Client: The target is TnpV protein from Eubacteriales: MNEELMNTPVDRWGVAWQRFMETNYPEEIPLLKESGRWEVIPRLIDREAWQMWELLRKQYAEKNPRPRTFVEIAAWEKTRSLVVEHEVMEQIVLQCRG

The starting nanobody, numbered sequentially along the chain, is: QVQLQESGGGSVQAGGSLRLSCVASGSDFSELFLDWYRQAPGKQRELVAGIDLTGRTNYGDFVKGRFTISRDNAKNTVYLQMDSLKPEDTAVYYCAALPVTRAVGYRLYWGHGTQVTVSS

The two are predicted to dock like this:
Amino acid sequence: MNEELMNTPVDRWGVAWQRFMETNYPEEIPLLKESGRWEVIPRLIDREAWQMWELLRKQYAEKNPRPRTFVEIAAWEKTRSLVVEHEVMEQIVLQCRG
Amino acid sequence: QVQLQESGGGSVQAGGSLRLSCVASGSDFSELFLDWYRQAPGKQRELVAGIDLTGRTNYGDFVKGRFTISRDNAKNTVYLQMDSLKPEDTAVYYCAALPVTRAVGYRLYWGHGTQVTVSS
Repeated sequence: MNEELMNTPVDRWGVAWQRFMETNYPEEIPLLKESGRWEVIPRLIDREAWQMWELLRKQYAEKNPRPRTFVEIAAWEKTRSLVVEHEVMEQIVLQCRG
Repeated sequence: QVQLQESGGGSVQAGGSLRLSCVASGSDFSELFLDWYRQAPGKQRELVAGIDLTGRTNYGDFVKGRFTISRDNAKNTVYLQMDSLKPEDTAVYYCAALPVTRAVGYRLYWGHGTQVTVSS
């Protein structure tokens, strides 16, 4: 049942997937819209992407110790966010076809 | 990779019936949205029927209660029962699957299609 899933607005990961589809596979979009899948899939992606985001942030901190100074902490946080965002985008959102 | 194999197409007189089958492999069948589309010569491909993971169905407006989609997860098979067929239903019918896990990819997988021909 899709009711619970559809109560949540599409978030940035699902939007990114929709933009990816518009660029790379635009001919599929009318078919997905007709079947109702265009609204369901981005919400499934959001759920999976946020779960991976949390996991990868923890793994990054385990492998890359937090530094001591305010300046180094700020740079470290920025780097963690960029690395984790890139990985989530690559593994879940931007699913290129061979 | 999801692989889809349709069967059951053929020629039938107007008012007749056909049952199309599509066997899926290469992924967990229970995690597939399954659809039937059709394409007549010179026309765009259009939705005939869809069925979700919970068995909820939807149909193209032209179906008007004449067709029924169903799924049998034990046999990895989706069906399209087509009754009261009209010459306007003549088309190639395609099975389509949409996985809901990233392991297989969030994209439509297509069968090769099966021809349905309805004569007056």

Consultant: All the structures and outcomes here are computed, and none has been checked by experiment.

Client: The first variant is N58T, in the binder's CDR2, where the asparagine only grazes the target's E34 and S35. What happens?

Consultant: Predicted binding is essentially unchanged, so the starting design remains the running best. T58 makes no lasting contact with the target, which suggests that the asparagine's light touch contributes little.

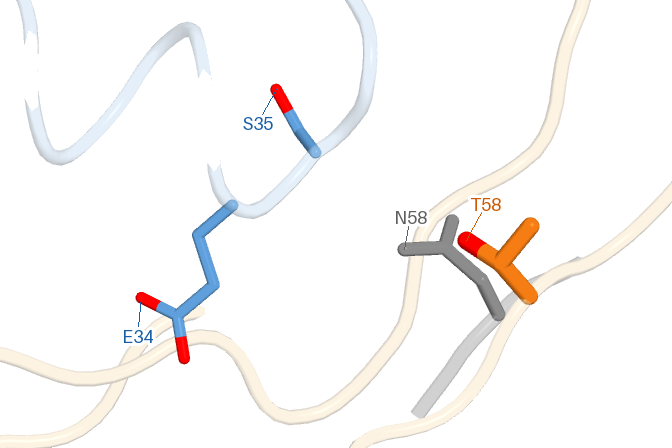
N58T beside the target's E34 and S35, with the old side chain in gray, the new one in orange and target residues in blue. These views use one predicted model apiece and draw its polar contacts as dashes; a bond that most other predictions lack is treated as absent in the text.

Client: What about F33E in CDR1? The phenylalanine rests against the target's R37 and V40.

Consultant: That is a far poorer predicted binder, and it is dropped. It has no reliable placement on the target, so there are no new contacts to read. Glutamate might seem a natural partner for R37, but the ring probably matters because it covers V40 and the hydrocarbon part of the arginine, a job that suits a carboxylate badly.

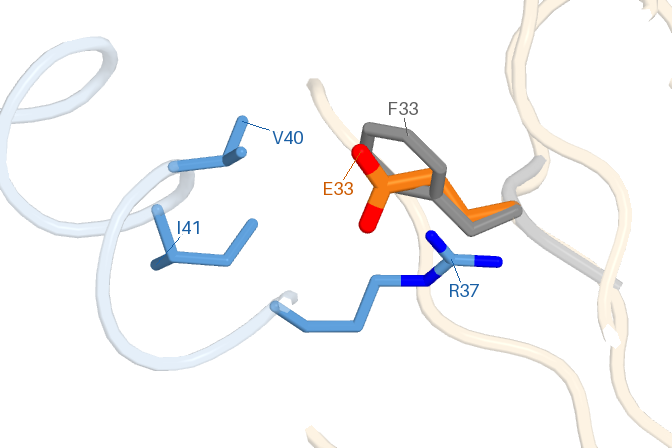
F33E laid onto the earlier design's pose, with the target's R37, V40 and I41.

Client: And T54D, at a CDR2 threonine that just brushes the target's M1?

Consultant: The predicted effect is neutral, and the change is not kept. D54 brushes M1 too, while the binder's D52 gains a hydrogen bond to the M1 backbone. Chain ends are often mobile, which may be why that bond brings no clear benefit.

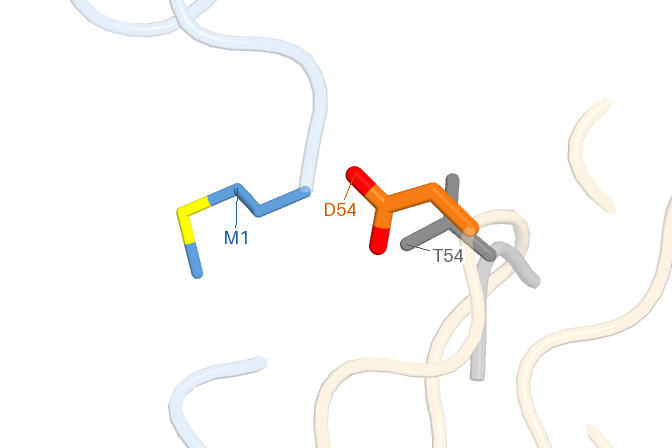
T54D next to the target's M1.

Client: Suppose we combine F33E/R102K/Y106N. F33 lies on the target's R37 and V40. In CDR3, R102 packs against E48 and I92 and forms a salt bridge with E48. Y106 sits on I41 and I45, hydrogen bonds to E48, and uses its backbone to bond to Q95.

Consultant: The modelled interaction gets much weaker, with no dependable pose, so we stay with the starting design. Losing both aromatic rings plausibly strips away much of the hydrophobic packing. However, F33E does comparable damage alone, so this variant cannot tell us what R102K or Y106N costs.

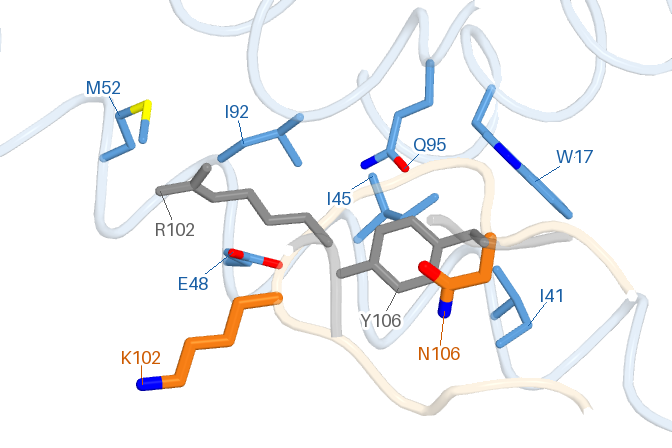
Y106N and R102K laid onto the earlier design's pose, near target residues including I41, I45, E48, I92 and Q95.

Client: How does A103R fare? That CDR3 alanine has no regular contact with the target.

Consultant: It is predicted to bind better and becomes the running best. R103 only skims G98, the target's last residue, so the contacts do not explain the gain. An effect on loop shape or overall charge is possible, but that is conjecture.

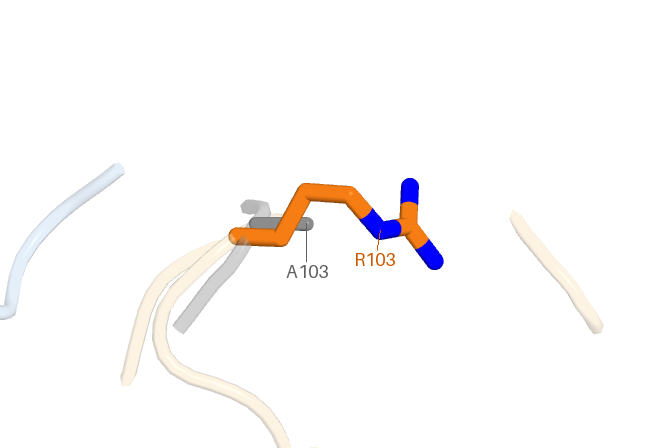
A103R, with no target residue close enough to be drawn.

Client: Next door is V104E. The valine lightly touches the target's R97 and G98.

Consultant: The prediction hardly moves, and valine stays. E104 finds no stable partner, not even the positively charged R97. This part of CDR3 seems to lie at the margin of the interface, where either a nonpolar or an acidic side chain is tolerated.

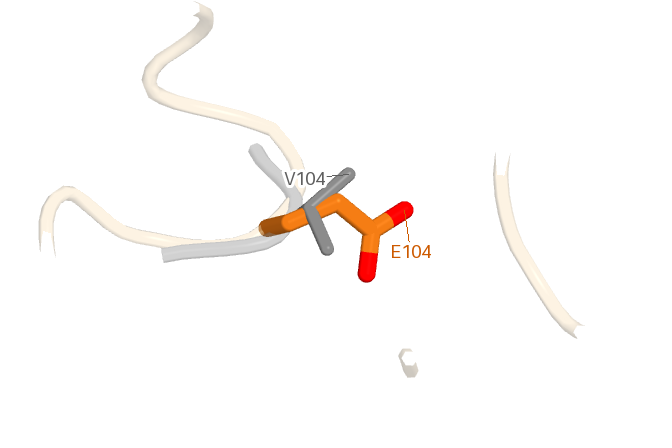
V104E, with no target residue near enough to show.

Client: What does F33W do? In the running best, F33 contacts the target's R37, V40 and L44.

Consultant: It is computed to be unfavorable, so phenylalanine is retained. The tryptophan still lies on R37 and V40, but touches I41 in place of L44, and the binder's V100 loses its own contact with L44. The larger ring probably disturbs the neighboring packing. Taken with the more severe F33E result, this suggests that the site needs both nonpolar character and the right size.

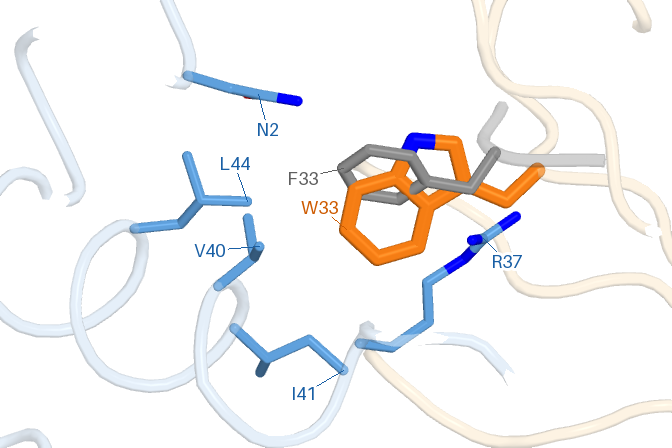
F33W among the target's N2, R37, V40, I41 and L44.

Client: Then R102Y. At this stage the arginine has its salt bridge to the target's E48, a hydrogen bond to Q91, and packing against Q91, I92 and C96.

Consultant: This one is a better predicted binder, and it takes over as the running best. Y102 packs against E48, M52 and I92, and its backbone hydrogen bonds to E48 and Q95. The binder's T101 also picks up a hydrogen bond to E48. The ring likely suits the nonpolar surface of M52 and I92, while E48 finds enough other partners to make the salt bridge dispensable.

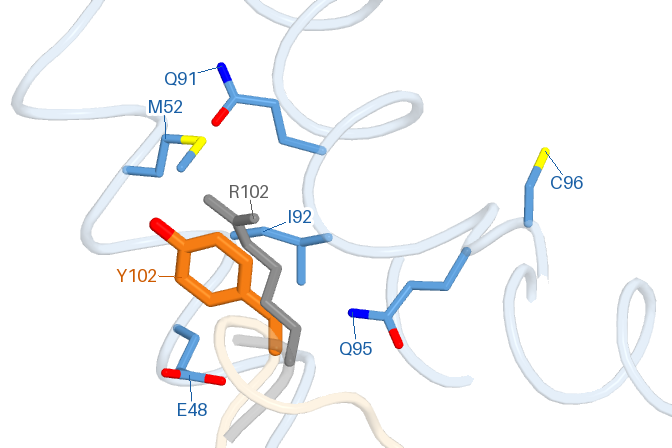
R102Y with the target's E48, M52, Q91, I92, Q95 and C96.

Client: What about T101S, at the CDR3 threonine that now hydrogen bonds to the target's E48?

Consultant: Binding is predicted to be much the same, and threonine is left in place. Serine keeps a hydroxyl but makes only slight contact with E48. The lost bond apparently counts for little by itself, perhaps because the binder's Y102 and Y106 also engage that glutamate.

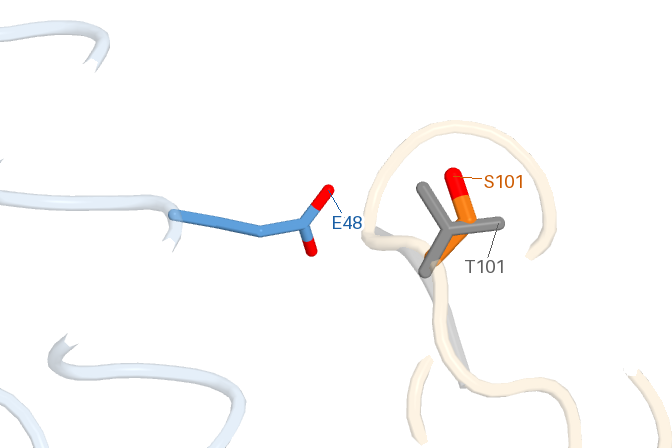
T101S beside the target's E48.

Client: Consider N58K/V100T/L108F. N58 grazes the target's E34 and S35, while in CDR3 V100 rests on L44 and L108 on L31 and L32.

Consultant: The modelled interaction gets stronger, and all three changes go into the running best. K58 hydrogen bonds to the backbone of E34 and packs against S35. T100, similar in shape to valine, holds on to L44. F108 covers L31 and L32 and extends to E28. Meanwhile, the binder's Y106 gains contact with W17 and gives up one with L44. The lysine's reach and the ring's broader surface are both plausible contributors, but no change is tested alone, so the credit belongs to the set.

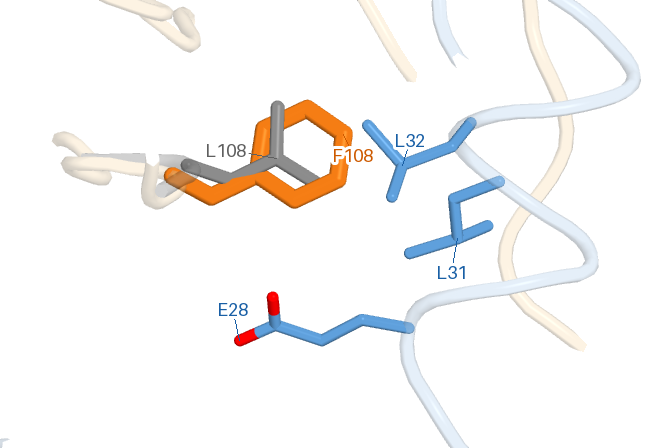
L108F against the target's E28, L31 and L32.

Client: And Y102F? The tyrosine lies against the target's E48, M52 and I92, with its backbone bonding to E48 and Q95.

Consultant: There is no appreciable predicted difference, so Y102 carries on. Phenylalanine reproduces both the packing and the backbone bonds. That points to the ring and the main chain as the working parts, with little need for the hydroxyl.

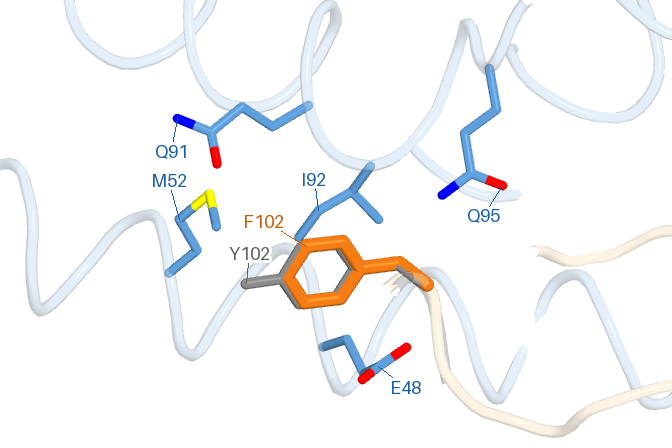
Y102F with the target's E48, M52, Q91, I92 and Q95.

Client: R107 in CDR3 leans on the target's R97, putting two positive charges close together. What comes of R107Q?

Consultant: The variant is predicted to bind about equally well, and it is not adopted. Glutamine still packs against R97, without the like-charge pairing. Any repulsion is probably mild, as it can be when water screens charges at the edge of an interface.

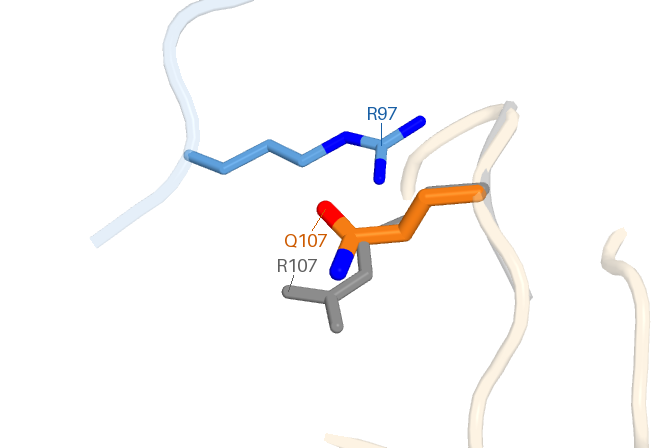
R107Q alongside the target's R97.

Client: How about D35S in CDR1, where the aspartate forms a salt bridge with the target's R37?

Consultant: The predicted effect is strongly negative, and D35 stays. The variant does not settle into a trustworthy pose. Serine is shorter and uncharged, so it cannot replace the ion pair. R37 is also flanked by the binder's F33 and L98, and a charge in such nonpolar surroundings probably depends heavily on its counter-charge. Unlike the salt bridge given up at position 102, this one looks like an anchor.

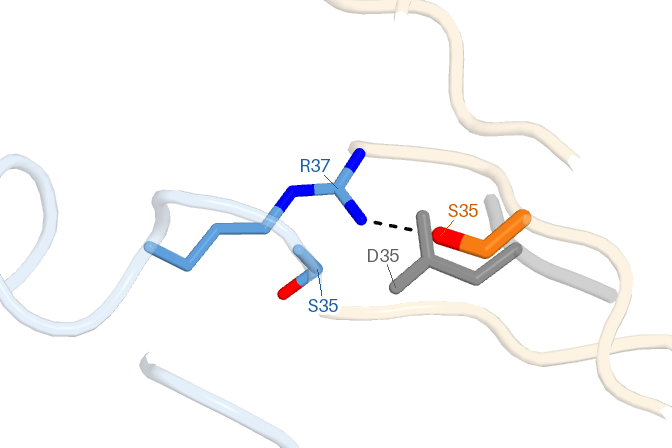
D35S near the target's S35 and R37.

Client: What of its CDR1 neighbor, L34F? The leucine has only a glancing contact with the target's R37.

Consultant: It is neither a better nor a poorer predicted binder, and leucine remains. F34 makes the same marginal contact. In a beta strand, consecutive side chains point in opposite directions, so this one likely faces the nanobody's core while F33 and D35 face the target.

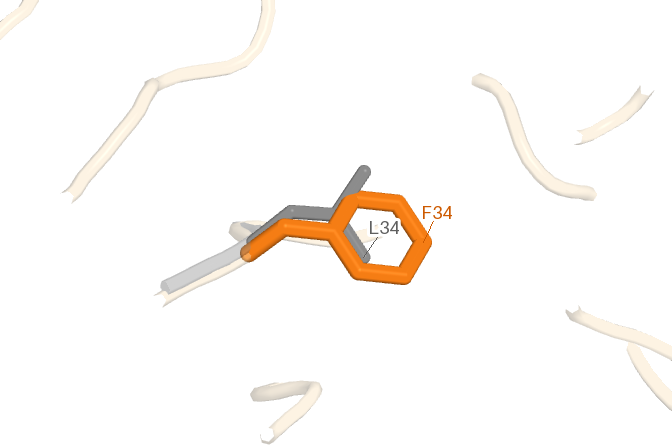
L34F, with no target residue within drawing range.

Client: Take P99W in CDR3. The proline scarcely touches the target's I41.

Consultant: That is predicted to bind far worse and is set aside. W99 makes no sustained contact with the target, and losing so faint a touch does not account for the size of the drop. Proline restricts the backbone, so it may hold CDR3 in a shape that positions the binder's L98 and T100. The bulky tryptophan could also disrupt the loop.

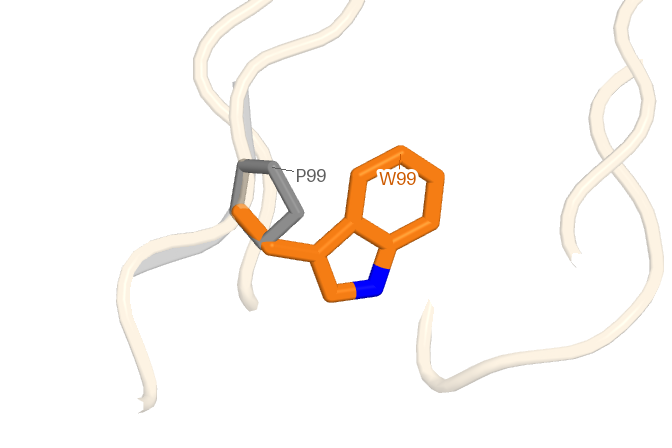
P99W, with no target residue close enough to appear.

Client: What happens with D52W/R107E/F108I? D52, in CDR2, brushes the target's R37. R107 lies against R97, and F108 covers E28, L31 and L32.

Consultant: The combination is computed to be highly unfavorable, leaving the running best as it is. No convincing pose emerges. Tryptophan might crowd the area around R37, and isoleucine might cover the leucines less well than a ring. Glutamate could in principle complement R97, but the individual effects cannot be separated here.

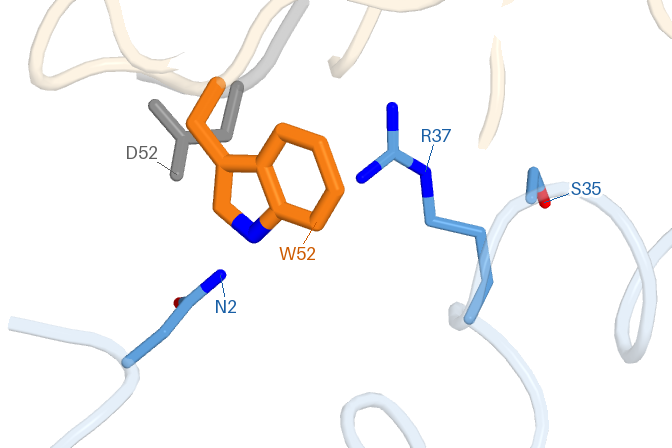
D52W laid onto the earlier design's pose, with the target's N2, S35 and R37.

Client: Which design is best overall?

Consultant: The one carrying N58K/V100T/R102Y/A103R/L108F. It is a far better predicted binder than the start, and its interface is modelled with confidence. Its sequence is: QVQLQESGGGSVQAGGSLRLSCVASGSDFSELFLDWYRQAPGKQRELVAGIDLTGRTKYGDFVKGRFTISRDNAKNTVYLQMDSLKPEDTAVYYCAALPTTYRVGYRFYWGHGTQVTVSS

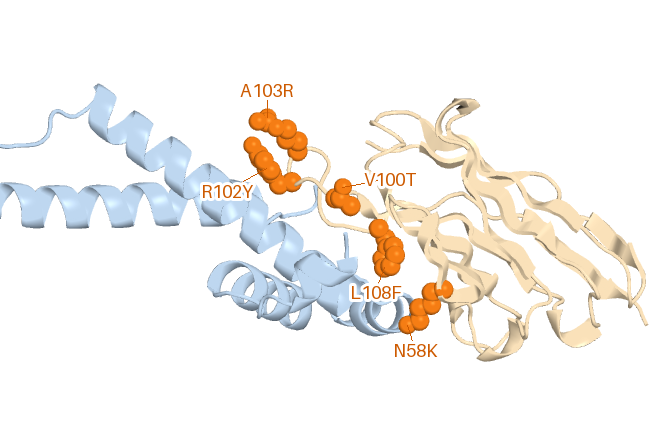
The whole final complex, with the target in pale blue, the binder in pale orange and the side chains that differ from the start as orange spheres.

Client: So what does this target want from a binder?

Consultant: The predictions favor an acidic partner for the target's R37, supplied by D35, with nonpolar packing around it. F33 covers R37, V40, I41 and L44, helped by L98 on R37 and I41 and T100 on L44. They also favor an aromatic ring at binder position 102, either tyrosine or phenylalanine, against M52 and I92, with the backbone bonding to E48 and Q95. Y106 adds a ring against W17, I41 and I45 and a hydrogen bond to E48, though it is never changed alone.

Along the target's L31 to S35 stretch, the best model uses F108 and the framework's Y37 and W110 to cover L31, while framework L47 and K58 hydrogen bond to E34. R103 is favored for reasons the contacts leave unclear. Binder positions 34, 54, 101, 104 and 107 tolerate the single changes tried, without predicted gain.

The predictions argue against removing the charge at binder position 35, putting an acid or a larger ring at 33, and replacing P99 with something bulky, however little that proline touches the target.